Side-chain changes in a minibinder directed at a 3-hydroxyacyl-CoA dehydrogenase C-terminal domain-containing protein

The target is a bacterial 3-hydroxyacyl-CoA dehydrogenase C-terminal domain-containing protein, possibly a single domain of it.

Target sequence: MFGVADFQDIDRAAKGALRHPMGPFELMDLVGVDVAYLVRMAEYEQTGDEASKPHPVLAAKYATGDYGRKTGKGWYDYSE

Starting binder sequence: SAAVYALVERFYKKYSEEELETLLGLVEFAIAFLKAVRSSPEYSFIDKDFLSDLISFLKEVAKYLRMFIEEKKREAQ

Here is the predicted structure of the unmutated complex.
Amino acid sequence: MFGVADFQDIDRAAKGALRHPMGPFELMDLVGVDVAYLVRMAEYEQTGDEASKPHPVLAAKYATGDYGRKTGKGWYDYSE
Amino acid sequence: SAAVYALVERFYKKYSEEELETLLGLVEFAIAFLKAVRSSPEYSFIDKDFLSDLISFLKEVAKYLRMFIEEKKREAQ
């Protein structure tokens, strides 16, 4: 599974370097992966720029319904 | 910073050029997402300095990823 350890490492490094309680992917799970996907998709649809196209990993999460805290799973797993 | 360089160097040693480019794309997406949140009235309760710090951190990650991707390209024939 590509990217699982990478985003965790990025979040961990961000929290250590910035002394903040939350990294960027944790924040995405708070706001919603669906929100992130739809904003990027709207930009792509409006501009036609292939570089604006949502990242394939994000598109997969959107398709499976893993939107973050509000669904219990996103980049991270919030089930208890 | 040295912590960011060390992080990205680990990715460089672990991943192919294609995988690093995919990771760069994910990082660039995260930057665009954070910028959208920072400018959104709906999420104004999130501290803008915190968002700016995260953006700056990720831009540094992207900088080193681009550098190491070019290194991979130079080593490939």
């Amino acid at each position: 599974m590509f990217g699982v350890a990478d985003f965790q490492d990025i979040d961990r490094a961000a929290k250590g370097a910035l002394r903040h309680p939350m990294g960027p992917f944790e924040l995405m799970d708070l706001v919603g992966v669906d929100v992130a996907y739809l904003v990027r998709m709207a930009e792509y649809e409006q501009t036609g720029d292939e570089a604006s196209k949502p990242h394939p990993v994000l598109a997969a999460k959107y398709a499976t319904g893993d939107y973050g805290r509000k669904t219990g799973k996103g980049w991270y797993d919030y089930s208890e | 910073s040295a912590a960011v360089y060390a992080l990205v160097e680990r990715f460089y040693k672990k991943y192919s050029e294609e995988e690093l480019e995919t990771l760069l794309g994910l990082v660039e997406f995260a930057i665009a997402f954070l910028k959208a949140v920072r400018s959104s009235p709906e999420y104004s309760f999130i501290d803008k300095d915190f968002l700016s710090d995260l953006i700056s951190f990720l831009k540094e990650v992207a900088k080193y990823l681009r550098m190491f991707i070019e290194e991979k390209k130079r080593e490939a024939q």

All structures and binding outcomes described here are computed, and none is measured.

Step 1. F11P+A32S is expected to weaken binding greatly, and the starting design is kept. Binder F11, in helix 1, rests against target D6, D9 and I10, whereas proline makes no lasting contact. Binder position 32 only grazes target R40 as either alanine or serine. Losing the ring and adding a helix breaker is the likelier cause, although the changes are not separated.

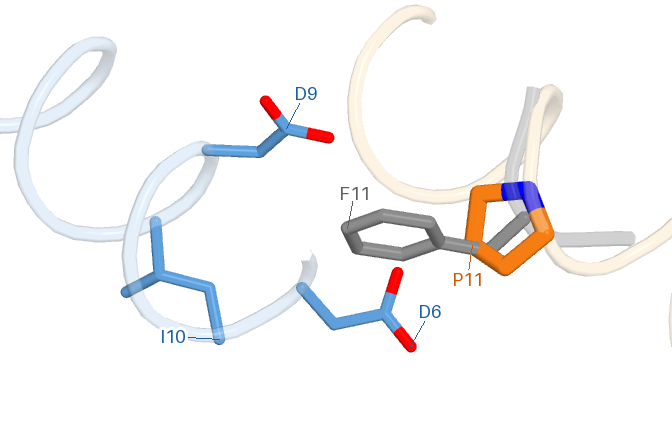
F11P beside target D6, D9 and I10, with the old side chain gray, the new one orange and target residues blue, as in all close-ups. Only one of the repeated predictions is pictured each time, with dashes for its possible hydrogen bonds; some don't hold up in repeat predictions, and the text doesn't count them.

Step 2. L54F appears to diminish predicted affinity sharply and is dropped. Binder L54, in helix 3, lies against target G23 and P24, and phenylalanine additionally reaches target L18, H20 and L27. However, binder L7 loses target D9 and I10, and binder F50 loses target M22. The larger ring may gain local contact by shifting the rest of the binder.

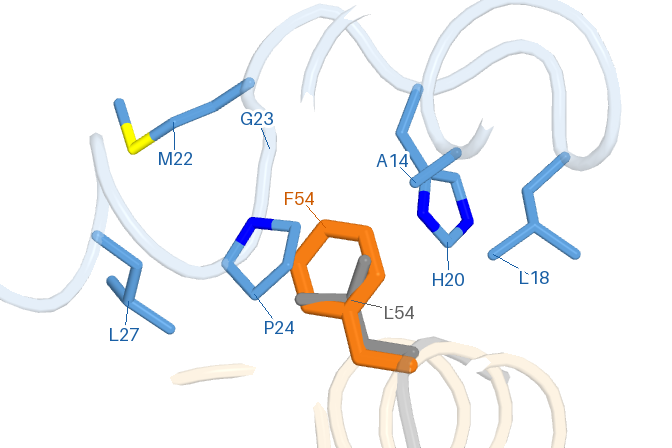
L54F with target A14, L18, H20, M22, G23, P24 and L27.

Step 3. In the F33L variant, the modelled hold on the target is far weaker, so F33 stays. This helix 2 residue of the binder covers a nonpolar patch formed by target M28, V31 and A36. With leucine, the binder cannot be placed reliably. Hydrophobicity alone seems insufficient here, and the patch may need the breadth of a ring.

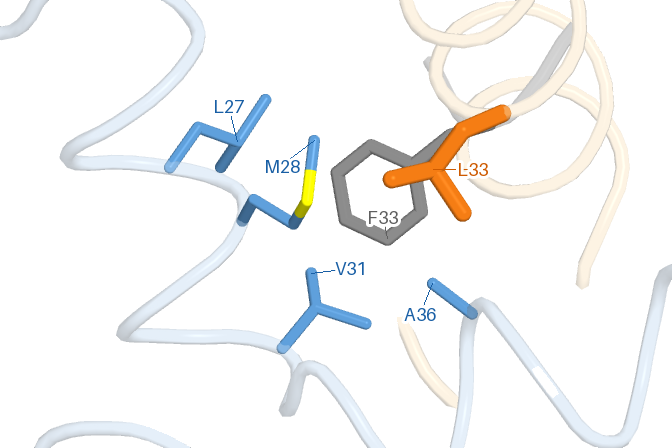
F33L with target L27, M28, V31 and A36.

Step 4. L51A+L54H is predicted to bind more tightly and becomes the best design so far. In binder helix 3, L51 only brushes target L27, and alanine has no regular partner. Binder H54 retains target G23 and P24, adds L18 and hydrogen-bonds to the M22 backbone. Binder T22 trades its backbone hydrogen bond to target H55 for packing against H55 and V57, while binder F29 gains target Y37. This step alone cannot assign the gain to either change.

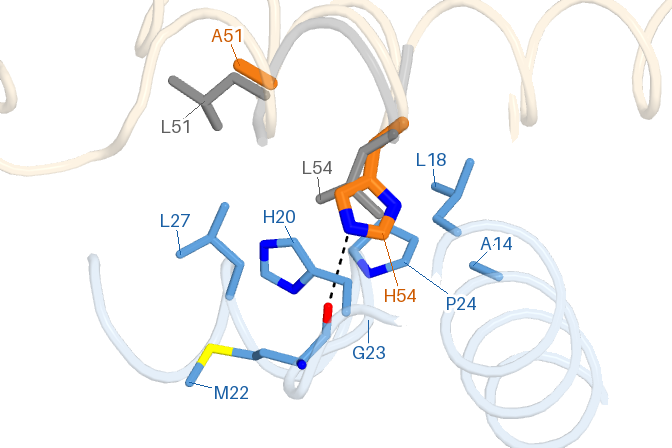
L51A+L54H with target A14, L18, H20, M22, G23, P24 and L27.

Step 5. T22I+F57M is expected to weaken binding substantially and is discarded. In binder helix 2, I22 gives up threonine's packing with target H55 and V57, instead meeting target F2 and making a backbone hydrogen bond to H55. In helix 3, binder F57 spans target A13, A14 and A17, but methionine reaches only A14. A flexible chain probably covers these small residues less well than a flat ring, though either change could be responsible.

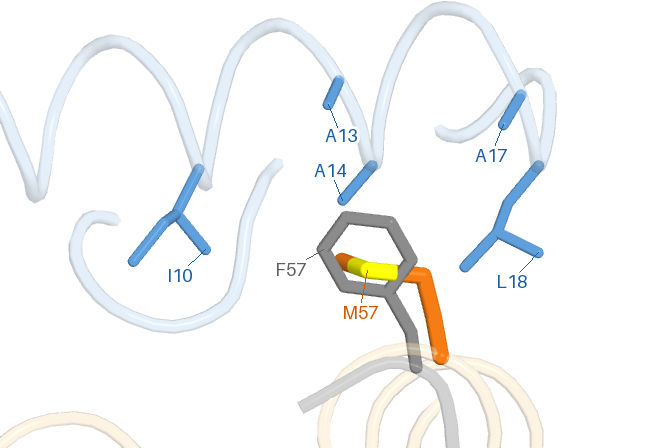
F57M with target I10, A13, A14, A17 and L18.

Step 6. T22E+F33N seems to reduce predicted affinity severely and is not retained. Binder E22 makes a backbone hydrogen bond to target H55 but loses the packing of threonine. Binder F33 here covers target L27, M28, V31 and A36, whereas asparagine just skims M28 and A36. A small polar group suits this nonpolar patch poorly, consistent with step 3, although T22E may also contribute.

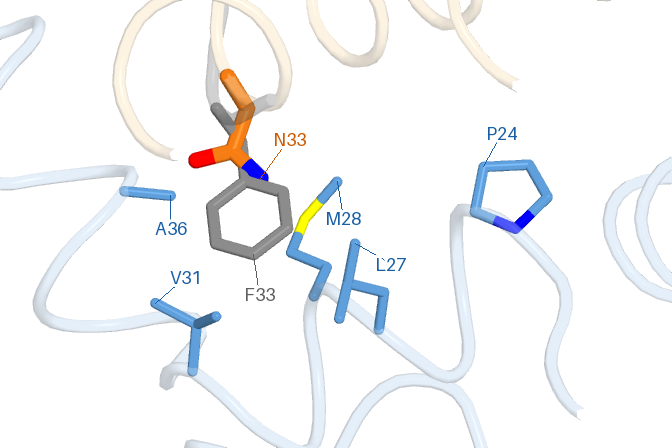
F33N with target P24, L27, M28, V31 and A36.

Step 7. In the G25S+A30Y variant, the computed grip is much weaker, and neither change is kept. In binder helix 2, G25 lightly touches target H55 and L58, and A30 sits against target F25. The variant yields no dependable bound arrangement. Both changes add volume where the helix approaches the target, so crowding is plausible, particularly from tyrosine.

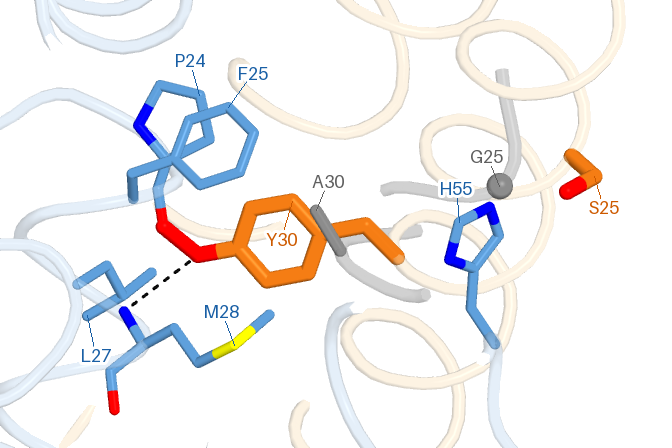
G25S+A30Y with target P24, F25, L27, M28 and H55.

Step 8. L34K+F50V is predicted to bind far more loosely than the best design so far, which stands. Binder L34, in helix 2, has only marginal contact with target P24 and L27. Lysine leans on P24 and hydrogen-bonds to its backbone, while binder V50 preserves the contact with target H20. Binder T22, F29 and A32 lose target V57, Y37 and R40, respectively. A charge beside nonpolar residues may be costly, as may the smaller side chain at position 50.

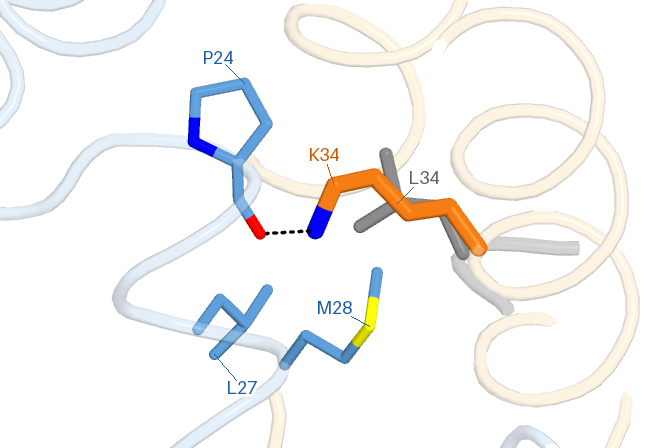
L34K with target P24, L27 and M28.

Step 9. L26I+F29D is expected to strengthen binding, and both helix 2 changes are carried forward. Binder I26 keeps target F25 and W75, exchanging V4 and L58 for H55 and V57. Binder F29 lies across target M28, A36, Y37, R40 and L58. Aspartate instead forms a salt bridge with R40, hydrogen-bonds to the H55 backbone and nestles against P54 and L58. Satisfying these polar partners plausibly outweighs the lost ring, but the share due to I26 is unknown.

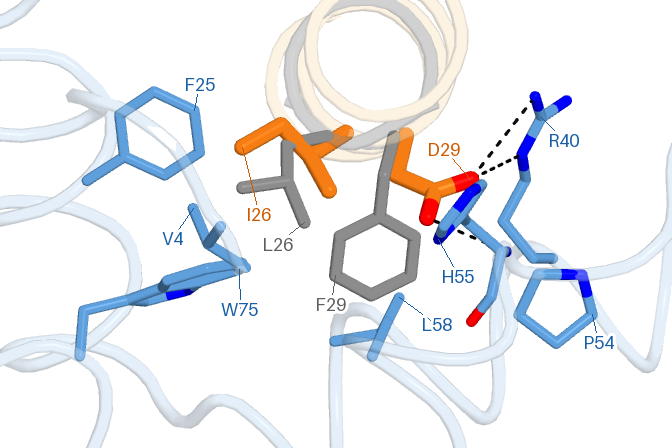
L26I+F29D with target V4, F25, R40, P54, H55, L58 and W75.

Step 10. K14R appears to leave predicted affinity essentially intact, so K14 remains. At this binder position in helix 1, both lysine and arginine form a salt bridge with target D6. Either positive group seems adequate.

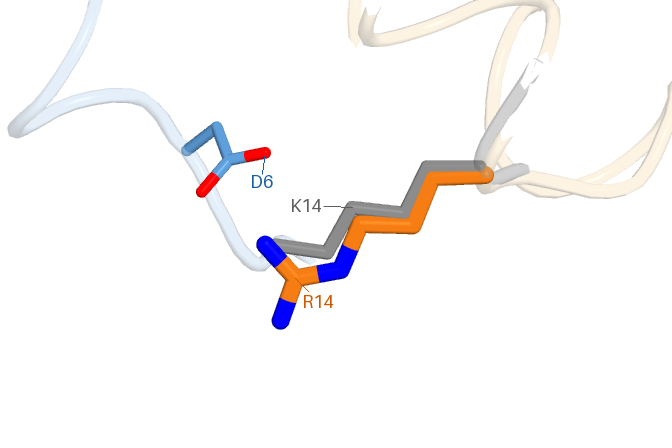
K14R with target D6.

Step 11. In the F11E+L34R variant, the modelled hold is much weaker, and the pair is dropped. Binder E11 abandons the ring's contacts with target D6, D9 and I10 and places a negative charge near D9. Binder R34 lies against target L27, while binder F50, H54 and F57 lose target L27, L18 and A17, respectively. Repulsion and lost packing are likely causes, although a positive charge at position 34 also accompanies the loss in step 8.

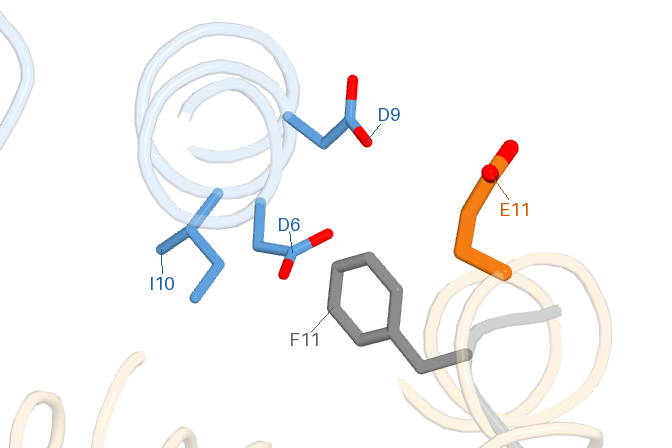
F11E with target D6, D9 and I10.

Step 12. D47S is predicted to bind about as well as the best design so far and is not adopted. Neither side chain at this binder loop position consistently reaches the target, which probably explains the tolerance.

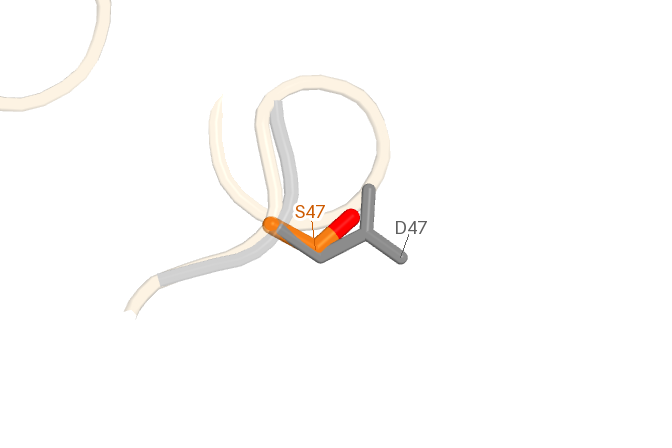
D47S, with no target residue near enough to be drawn.

Step 13. I46V+D53G is expected to leave binding about unchanged and is not carried forward. In the binder loop, valine touches target L27 just as isoleucine does. In helix 3, binder D53 lies against target L18 and H20, while glycine scarcely reaches L18. The aspartate's contacts therefore appear dispensable.

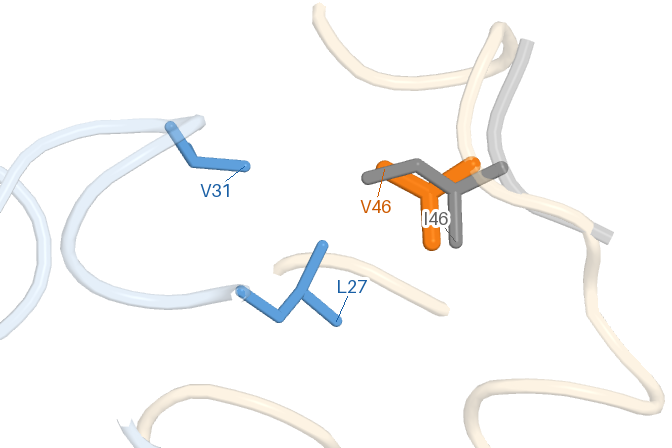
I46V with target L27 and V31.

Step 14. H54L appears to enhance predicted affinity and gives the new best design so far. Binder L54 retains target L18 and P24 but loses G23 and the hydrogen bond to the M22 backbone, and binder F50 loses target L27. The contacts alone do not explain the gain. Leucine may fit this largely nonpolar site better than either ring tried. This reversal hints that L51A supplies the benefit in step 4, although the background now differs.

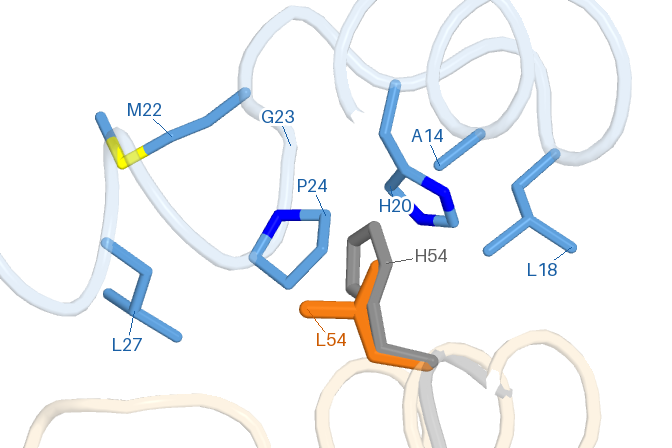
H54L with target A14, L18, H20, M22, G23, P24 and L27.

Step 15. In the D29N+V37P variant, the computed hold is far weaker, and both changes are discarded. Binder N29 still touches target H55 and hydrogen-bonds to its backbone, but loses the R40 salt bridge and the P54 and L58 contacts. Binder P37 loses valine's faint contact with target V31 and may distort helix 2. The lost charge and the proline cannot be weighed separately.

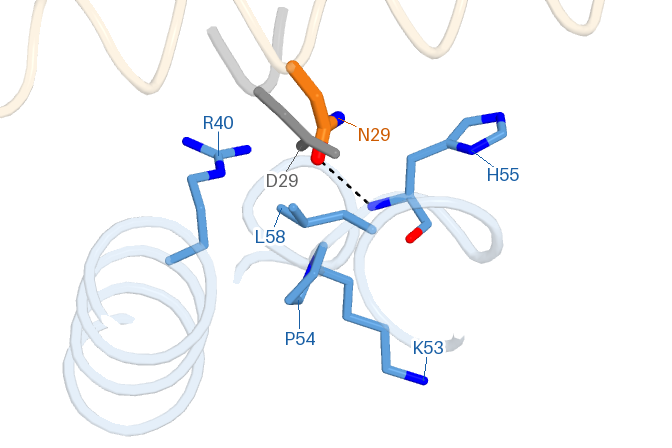
D29N with target R40, K53, P54, H55 and L58.

Step 16. E18D+F50Y is predicted to be on par with the best design so far, which is kept. In binder helix 2, the shorter D18 loses glutamate's hydrogen bond to the target M1 backbone. Binder Y50 stays against target H20 and replaces packing on M22 with a hydrogen bond to its backbone. The effects are either small or offsetting.

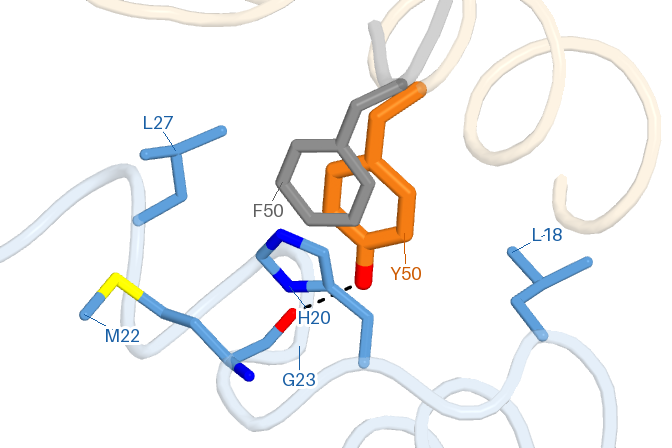
F50Y with target L18, H20, M22, G23 and L27.

Step 17. D29L+L34F is expected to weaken binding and is not retained. Binder L29 contacts target M28, H55 and L58 but forms neither the R40 salt bridge nor the H55 backbone hydrogen bond. Binder F34 sits more fully against target P24 and L27 than leucine does. The added nonpolar contact apparently fails to compensate, in line with steps 9 and 15, though F34 could itself be unfavorable.

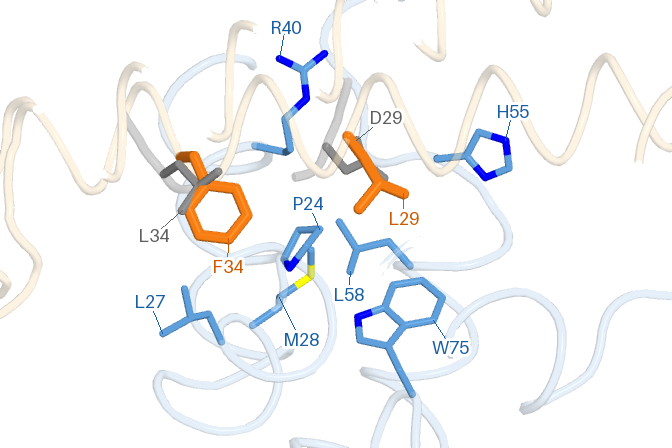
D29L+L34F with target P24, L27, M28, R40, H55, L58 and W75.

The best design overall comes from step 14 and differs from the start by L26I+F29D+L51A. It is predicted to bind far better than the starting design, with a confidently modelled interface.

Final binder sequence: SAAVYALVERFYKKYSEEELETLLGIVEDAIAFLKAVRSSPEYSFIDKDFASDLISFLKEVAKYLRMFIEEKKREAQ

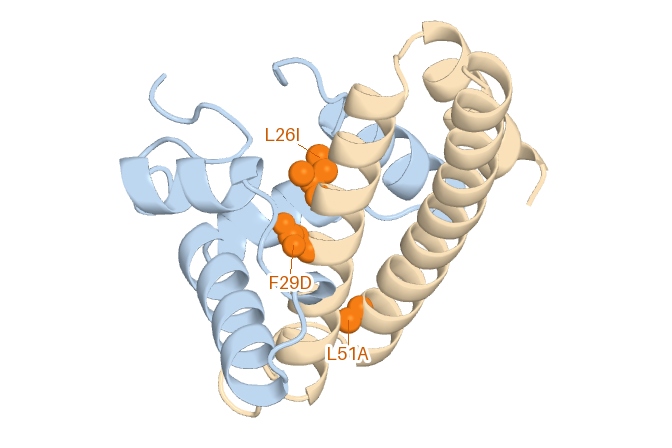
The final complex, with the target pale blue, the binder pale orange and side chains that differ from the start shown as orange spheres.

The predictions favor a largely nonpolar binder face with selected charge pairs. Aromatic rings suit binder position 33 over target L27, M28, V31 and A36, position 11 beside target D6, D9 and I10, and position 57 over target A13, A14 and A17. Leucine is preferred at binder position 54, against target L18 and P24, and isoleucine fits at 26, against target F25, H55, V57 and W75. Binder position 29 favors aspartate, facing target R40 and the H55 backbone, while 14 accepts lysine or arginine opposite target D6. The best design also has threonine at 22 and small residues at 25, 30 and 51. Binder positions 18, 46, 47 and 53 tolerate the changes tried, and 50 accepts tyrosine.

The predictions most directly disfavor leucine at binder position 33 and phenylalanine at 54. Paired changes also argue, less conclusively, against helical prolines, bulk at position 30, positive charge at 34, negative charge near target D9 and loss of the salt bridge to target R40.